Target, a DUF3782 domain-containing protein from Thermoprotei: MVIALREFSSLKEFIKSIDDEINELRKGLGELLRKLEEVRIRAEQERKIRELLSKLGRELPSALPNVIDFKNTRLILNPTPEQEVSSLEQAVESINNRVTYLQAIRKDLEVLGASDIEVKVVVIYVEGLPRIILLKM

Starting design, a 67-residue minibinder: DEEEEEDERLFARVVRILLEDRREFLSDPDASRAARRRQARLYAEVAAELLEIFEEVRRRRRRRRRR

Predicted starting complex, target first:
Amino acid sequence: MVIALREFSSLKEFIKSIDDEINELRKGLGELLRKLEEVRIRAEQERKIRELLSKLGRELPSALPNVIDFKNTRLILNPTPEQEVSSLEQAVESINNRVTYLQAIRKDLEVLGASDIEVKVVVIYVEGLPRIILLKM
Amino acid sequence: DEEEEEDERLFARVVRILLEDRREFLSDPDASRAARRRQARLYAEVAAELLEIFEEVRRRRRRRRRR
């Protein structure tokens, strides 16, 4: 695991970095949600087509299996709209969890009465999220 | 563009399936007259509904392009 370390000249500067990341994550989330809605429409259309063909006893051919699971990743060859929806939903959940984590840190710092007092702030990041905050007064 | 091409390929496959289904039910020697009429009505309903889906997809794409 790679650990990142950043230094700030105040808690206010660190909090600003949290706010900036939340804003960037929310912008990415908005774009992702728009894409997800488009793919959901395509998935519903394909589902309706499959239902109609099934009334005639017919099926759309599929290229199964199309998924290869590696130890840490998954490859999907020519994903169906439904597979794409499921994958994008995981990305949405991940972004939401990240935003929630950052918001909780920001709230905790407000409880401490954080100010723009000039102190050295050293932050240890694990997996891109603040884990440990060192205040060197 | 890429999404339009994917949609049209899907529609072409569905049309091929419909044509093959029609050919098979027309050639079934064991089907009664009543069964053939029932199947023909079902086929017409399904085909009409599928064509409506294709047109809705194309209308949505045209509206997006105009914006």
């Amino acid at each position: 695991m790679v650990i990142a370390l950043r230094e700030f000249s105040s808690l206010k500067e660190f909090i600003k970095s949290i706010d900036d990341e939340i804003n960037e994550l929310r912008k990415g989330l908005g774009e992702l949600l728009r894409k997800l809605e488009e793919v959901r429409i395509r998935a519903e259309q394909e589902r309706k087509i499959r239902e109609l063909l099934s009334k005639l006893g017919r099926e759309l051919p599929s290229a199964l299996p199309n998924v290869i699971d590696f130890k840490n990743t998954r490859l999907i060859l020519n994903p169906t709209p439904e597979q794409e929806v499921s994958s994008l939903e995981q990305a949405v959940e991940s972004i939401n969890n990240r935003v929630t984590y950052l918001q909780a840190i920001r709230k905790d710092l407000e409880v401490l009465g954080a100010s723009d007092i000039e102190v050295k702030v050293v932050v240890i990041y694990v997996e891109g999220l603040p884990r440990i905050i060192l205040l060197k007064m | 563009d890429e999404e339009e091409e994917e949609d049209e390929r899907l529609f072409a496959r569905v049309v091929r399936i419909l044509l093959e289904d029609r050919r098979e039910f027309l050639s079934d020697p064991d089907a009664s007259r009543a069964a053939r009429r029932r199947q023909a009505r079902l086929y017409a309903e399904v085909a009409a509904e599928l064509l409506e889906i294709f047109e809705e997809v194309r209308r949505r794409r045209r509206r997006r392009r105009r914006r």

The site was a mostly helical stretch of the target, from Lys35 to the loop at Arg58–Pro61. Target Ile49, Leu52, Leu53, Leu56 and Leu60 formed a hydrophobic patch, with Glu38 and Arg42 toward one end and Arg58 at the other. The binder lay against it with two helices, the first presenting Leu10, Val14, Ile17 and several acidic residues, the second a mostly nonpolar face from Leu42 to Val57. All structures and effects on binding described here were computed, and none was measured.

In trial 1, Arg13→Tyr/Leu18→Ile/Glu49→Ala/Phe54→Trp was introduced into the starting design, the first parent sequence, and predicted binding declined sharply. Binder Glu49 had rested on target Leu52, while the other three residues only grazed the target. The variant could not be placed reliably, so its contacts offered no explanation.

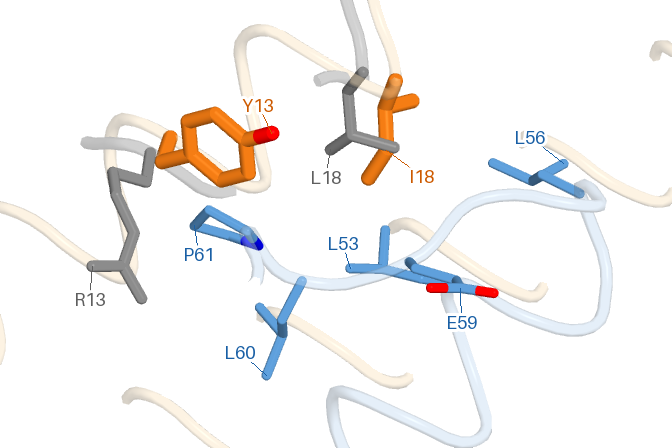
Arg13→Tyr and Leu18→Ile near target Leu53, Leu56, Leu60 and Pro61, with old side chains gray, new ones orange and target residues blue. These views use one predicted model apiece and draw its polar contacts as dashes; the description keeps to bonds found in a majority of the models.

When trial 2 applied Glu3→Lys/Glu24→Arg/Glu49→Met/Arg60→Leu, predicted binding went down. Binder Lys3 traded a salt bridge with target Lys35 for one with Glu38, and Met49 and Leu60 kept the existing packing. Arg24, however, put a positive charge beside target Arg58 where a salt bridge had been, and binder Asp7 lost its pairing with target Arg42. Poorer charge matching was a plausible cause.

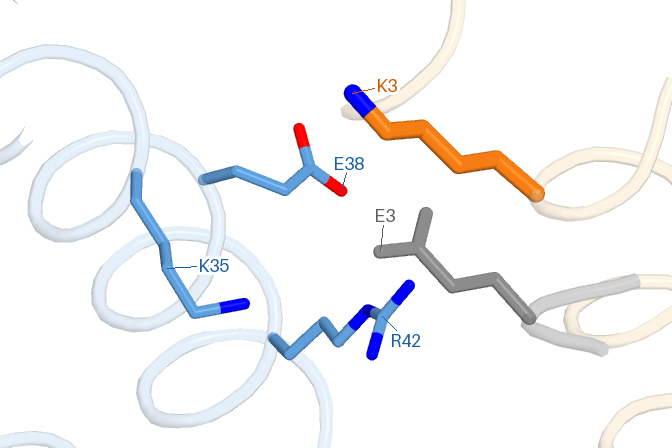
Glu3→Lys beside target Lys35, Glu38 and Arg42.

Trial 3 carried Gln39→Phe/Ile53→Ala, and the binder was expected to bind much less readily. No dependable complex emerged. Binder Ile53 had packed against target Lys48 and Ile49, so alanine may have left a hollow, although the bulky ring at position 39, near target Leu56, could also have contributed.

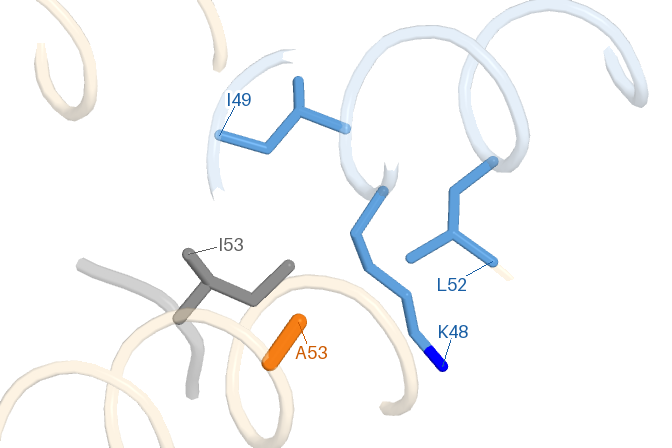
Ile53→Ala opposite target Lys48, Ile49 and Leu52.

Under Glu3→Leu/Leu18→Gln/Leu42→Ile/Glu49→Ile, in trial 4, the modelled interaction was strongly disfavoured, and the binder's position became uncertain. The mutations removed the acid that had paired with target Lys35 and reshaped the side chains lying on target Leu52 and Leu56. Their effects could not be separated.

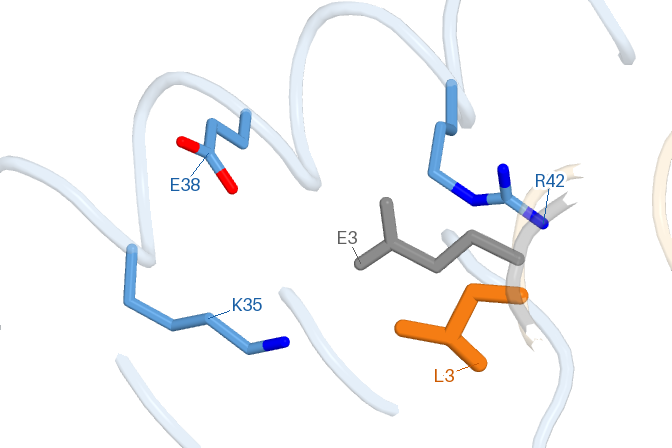
Glu3→Leu near target Lys35, Glu38 and Arg42, with the variant overlaid on the parent's pose.

With Glu6→Arg/Asp21→Gln/Leu42→Phe/Glu49→Met in trial 5, predicted binding fell steeply, again without a credible arrangement of the chains. Binder Glu6 and Asp21 had formed salt bridges with target Arg42 and Arg58, respectively. Reversing one charge and neutralizing the other may have loosened both ends of the first helix.

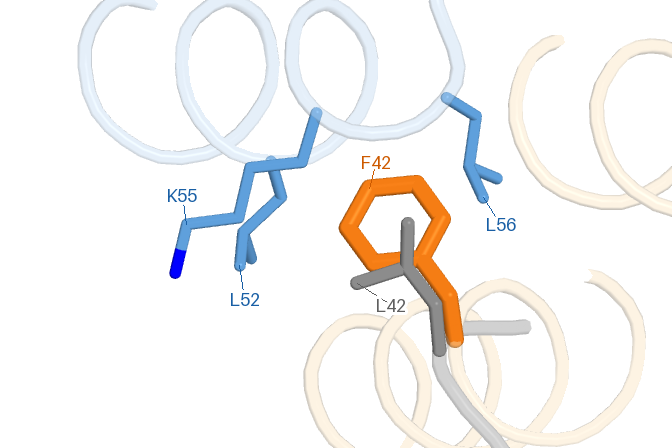
Leu42→Phe near target Leu52, Lys55 and Leu56, with the variant overlaid on the parent's pose.

Trial 6 applied Glu24→Asn/Leu42→Ala, and computed binding went far down. Asparagine lacked the charge that had paired with target Arg58, and alanine lacked the reach of the leucine that had covered target Leu56. Either loss could explain why no trustworthy pose was found.

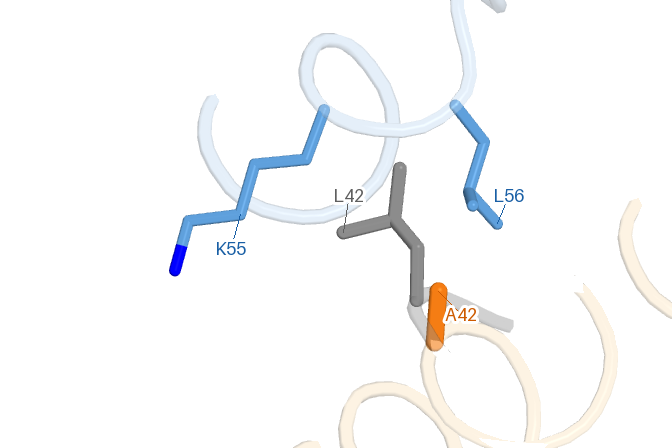
Leu42→Ala opposite target Lys55 and Leu56.

Given Gln39→Arg in trial 7, the binder was predicted to bind more readily. The glutamine had only brushed target Leu56, whereas the longer arginine packed against it and hydrogen-bonded to its backbone. Backbone carbonyls near the end of a helix often lack partners, which may explain why a long donor suited this spot despite the like charge of target Arg58 nearby. The variant became the parent sequence.

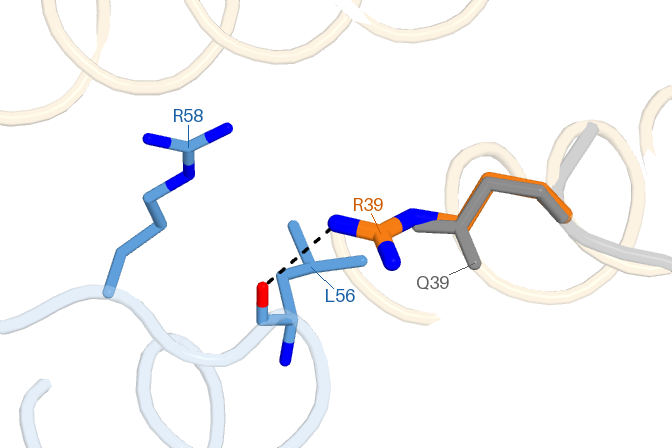
Gln39→Arg beside target Leu56 and Arg58.

Under Asp7→Ser/Arg64→Leu, in trial 8, the modelled interaction was essentially unaffected. Binder Ser7 gave up the salt bridge with target Arg42, while Leu64 lay against target Glu37 as well as Glu38. Elsewhere, binder Arg60 paired with target Glu44. Gains and losses may have cancelled, and the parent sequence was retained.

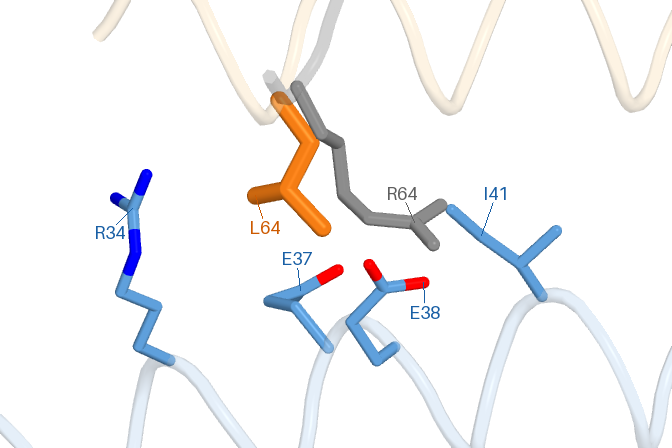
Arg64→Leu near target Glu37, Glu38 and Ile41, with the parent overlaid on the new pose.

When Glu3→Asp/Arg64→Leu was introduced in trial 9, predicted binding improved. Binder Asp3 kept the salt bridge that Glu3 made with target Arg42 in the parent, and Leu64 again packed on target Glu37 and Glu38, whose carbon stems can accommodate a nonpolar neighbour. Binder Asp7 gained a hydrogen bond to target Gln45, and binder Leu42 reached target Lys55. The benefit belonged to the pair, since neither mutation was tested alone, and both entered the parent sequence.

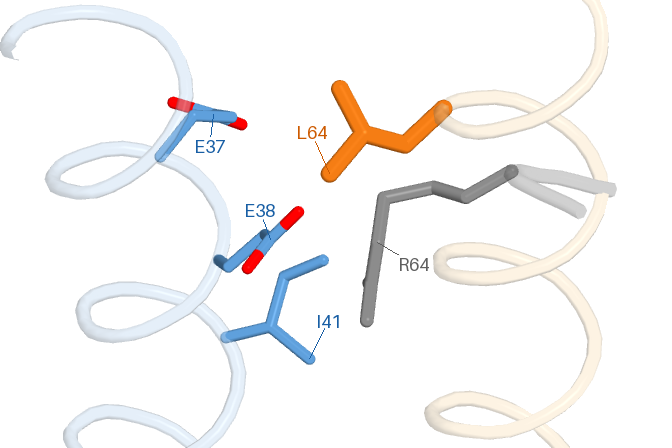
Arg64→Leu against target Glu37, Glu38 and Ile41, with the preceding parent overlaid on the new pose.

Trial 10 applied Arg61→Phe, and predicted binding stayed about flat. The ring replaced a positive charge close to target Arg42 and packed on target Glu38, Ile41 and Arg42. However, binder Glu6 and Arg39 lost packing elsewhere, which may have offset the local gain. The mutation was not kept.

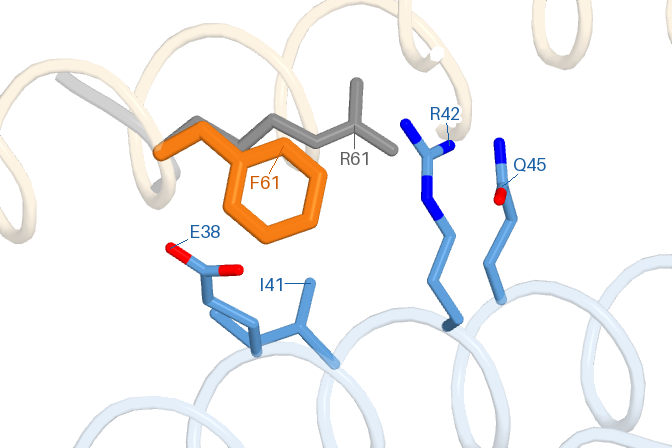
Arg61→Phe among target Glu38, Ile41, Arg42 and Gln45.

Carrying Val14→Ala/Leu18→Phe in trial 11, the binder was expected to bind less readily. Binder Ala14 still touched target Ile49, but with less side chain to bury, and Phe18 merely skimmed target Leu56. Binder Asp7 also lost its bonds to target Arg42 and Gln45, suggesting that the first helix sat less well.

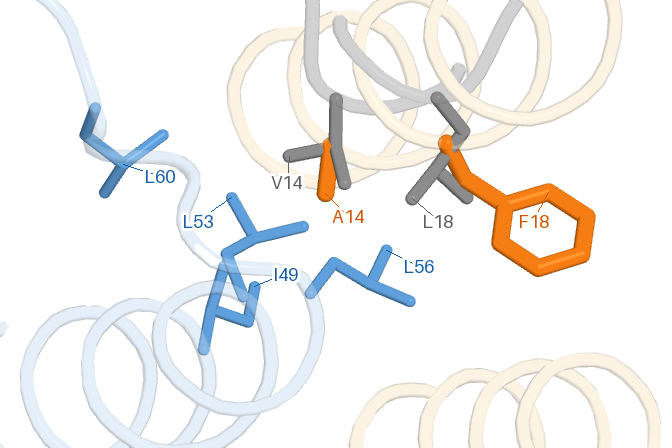
Val14→Ala and Leu18→Phe facing target Ile49, Leu53, Leu56 and Leu60.

Under Arg39→Leu/Leu50→Thr, in trial 12, the computed interaction was heavily disfavoured. Leucine at position 39 could not donate the side-chain hydrogen bond to target Leu56 and made no lasting contact. The smaller, more polar Thr50 hardly reached target Leu52, and binder Leu10 and Val14 came away from target Ile49. The pair seemed to weaken both a polar anchor and the hydrophobic centre.

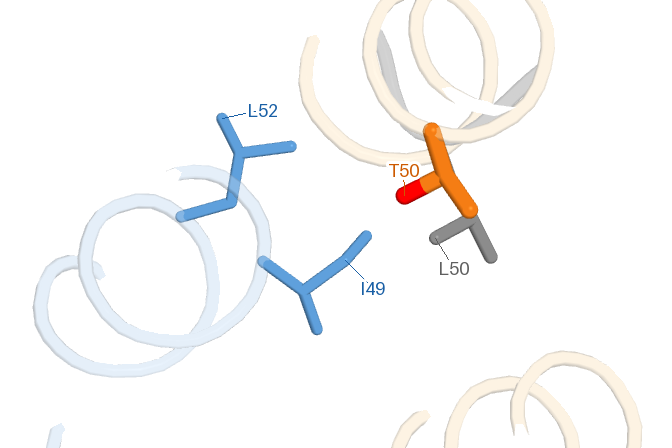
Leu50→Thr opposite target Ile49 and Leu52.

With Asp7→Ser/Asp21→Ala/Ile53→Leu/Val57→Thr in trial 13, predicted binding held steady. Binder Leu53 preserved the packing on target Gln45, Lys48 and Ile49, while Thr57 kept Gln45 but lost Ile41. Salt bridges to target Arg42 and Arg58 disappeared, and binder Val46 gained contact with target Lys55 and Leu56. Those particular bridges therefore appeared dispensable in this combination. The parent sequence stayed unchanged.

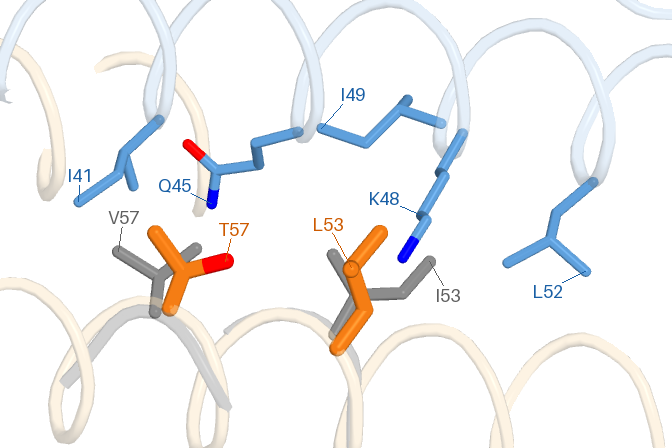
Ile53→Leu and Val57→Thr along target Ile41, Gln45, Lys48 and Ile49.

Trial 14 applied Asp3→Glu/Arg13→Phe/Asp21→Pro/Arg61→Glu, and predicted binding dropped a long way, leaving no convincing complex. Phenylalanine could not make the hydrogen bond that binder Arg13 had formed with the backbone of target Pro61. Proline at position 21 removed an acid facing target Arg58, but alanine there had been tolerated, so distortion of the helix seemed the likelier problem at that position.

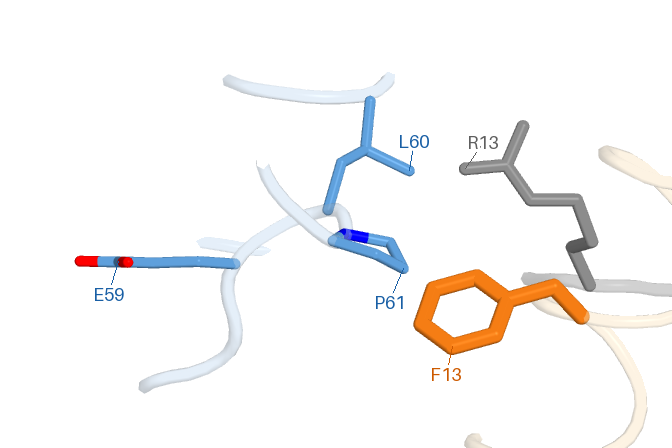
Arg13→Phe beside target Glu59, Leu60 and Pro61.

Given Asp7→Ser/Tyr43→Phe/Phe54→Gln/Arg61→Phe in trial 15, the binder was predicted to bind more readily. Binder Gln54 exchanged packing on target Ile49 for a hydrogen bond to target Gln45, which Ser7 also engaged through a backbone hydrogen bond. Phe61 covered target Glu38 and Ile41, Phe43 had only slight contact with target Leu56, and binder Asp3 gained a salt bridge with target Lys35. Arg61→Phe alone had been neutral, so the gain apparently needed at least one of the other mutations, perhaps through better polar pairing around Gln45. All four entered the parent sequence.

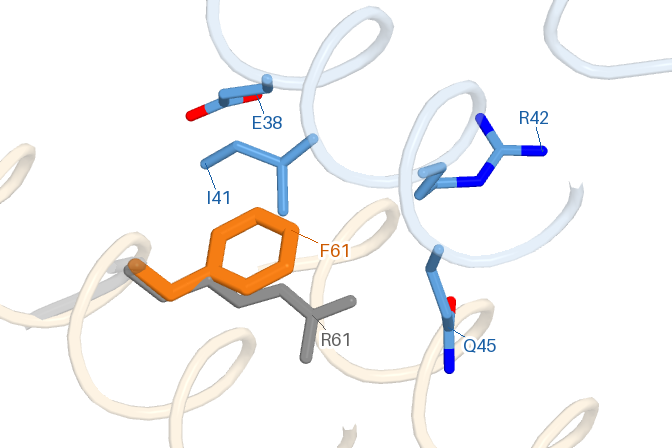
Arg61→Phe facing target Glu38, Ile41, Arg42 and Gln45.

Under Arg60→Gln, in trial 16, the modelled interaction was about the same. Glutamine packed on target Ile41 as arginine had, suggesting that the carbon stem mattered more here than the charge. The parent sequence kept Arg60.

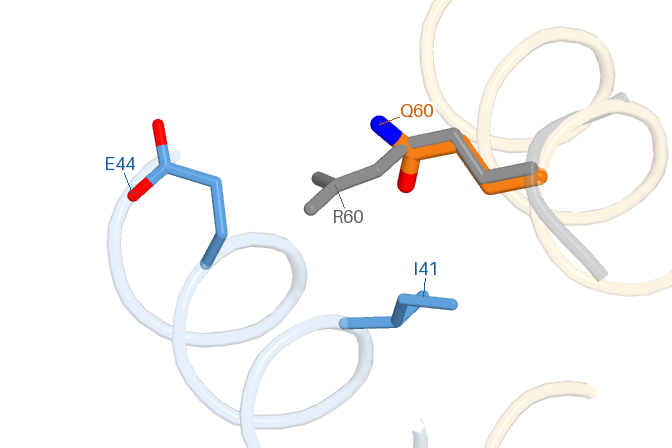
Arg60→Gln near target Ile41 and Glu44.

When Ser7→Arg/Arg13→Phe was introduced in trial 17, predicted binding declined markedly. Binder Arg7 kept the backbone hydrogen bond with target Gln45 but pressed against target Arg42, and binder Asp3 lost its packing there. Phe13 added contact with target Leu60 and Pro61. Crowding two arginines together was one possible cause, though every variant with an aromatic residue at position 13 had also fared badly.

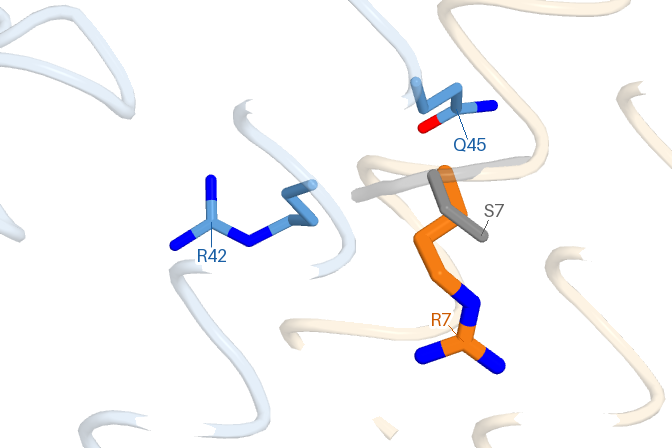
Ser7→Arg beside target Arg42 and Gln45.

Trial 18 applied Asp1→Tyr/Leu10→Asn/Asp21→Gln/Val57→Tyr, and computed binding went down substantially. Binder Tyr57 added packing on target Glu44 and Lys48 and a hydrogen bond to Glu44, while Tyr1 met target Lys35. But Leu10 had nestled among target Gln45, Glu46, Ile49 and Leu60, and asparagine scarcely touched even Ile49. Gln21 lost the salt bridge with target Arg58, and binder Ile17 left target Leu53. New contacts toward the edge apparently could not make up for the losses in the hydrophobic patch.

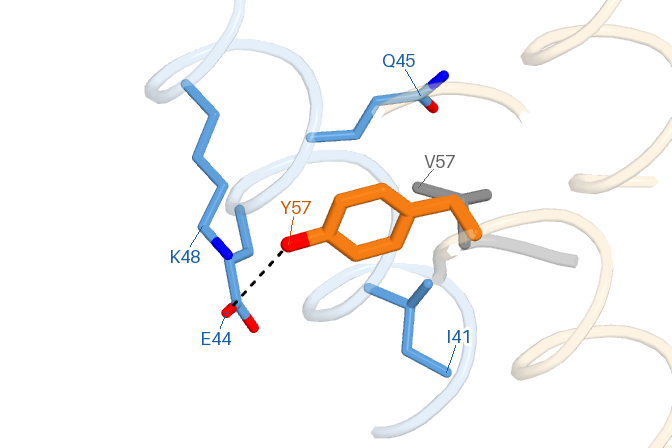
Val57→Tyr among target Ile41, Glu44, Gln45 and Lys48.

With Ser7→Asp/Val14→Ala in trial 19, the binder was expected to bind less readily. Binder Asp7 retained the backbone hydrogen bond with target Gln45, whereas Ala14 fell largely out of reach of target Ile49 and Leu53. Both variants containing Val14→Ala had lost ground, which suggested a need for bulk there, although neither isolated the mutation.

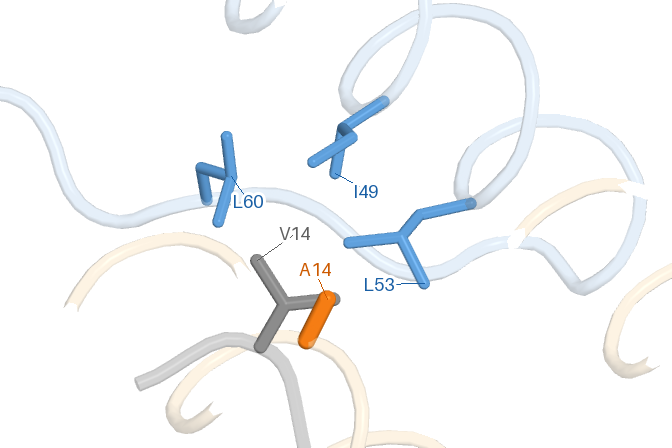
Val14→Ala opposite target Ile49, Leu53 and Leu60.

The best design overall came from trial 15 and carried Glu3→Asp/Asp7→Ser/Gln39→Arg/Tyr43→Phe/Phe54→Gln/Arg61→Phe/Arg64→Leu. Its predicted binding was far better than that of the starting design, and its interface was modelled with confidence.

Final sequence: DEDEEESERLFARVVRILLEDRREFLSDPDASRAARRRRARLFAEVAAELLEIQEEVRRRFRRLRRR

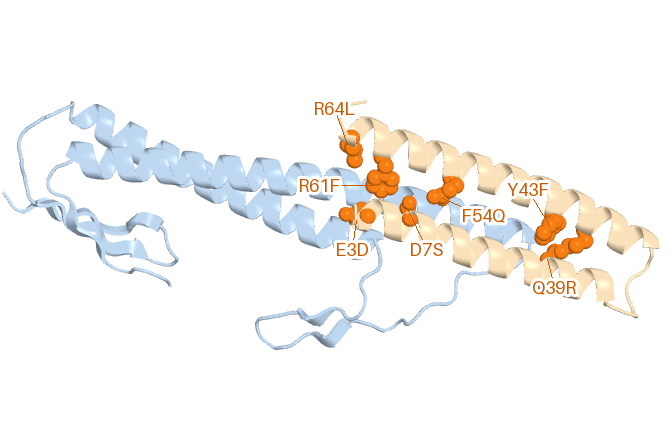
The final complex, with the target pale blue, the binder pale orange and the side chains that differ from the start shown as orange spheres.

Taken together, the predictions favoured a binder that covered the target's Ile49, Leu52, Leu53, Leu56 and Leu60 with medium-sized aliphatic side chains, supplied by binder Leu10, Val14, Ile17, Leu42, Val46 and Leu50, with isoleucine or leucine at position 53 alongside. The clearest single gain came from arginine at binder position 39, reaching the backbone of target Leu56. The best model also placed Ser7 and Gln54 as hydrogen-bonding partners for target Gln45, and Val57, Phe61 and Leu64 over target Ile41 and its neighbours. Acids at binder positions 3, 21 and 24 matched target Lys35, Arg42 and Arg58, though some of these salt bridges could be spared, and position 60 accepted glutamine in place of arginine.

The predictions argued against smaller or polar residues at binder positions 10, 14, 42, 50 and 53, new positive charges at 6, 7 and 24, aromatic rings at 13, and proline within the first helix. Most of that evidence came from combined mutations, so it was firmer as a pattern than for any single position.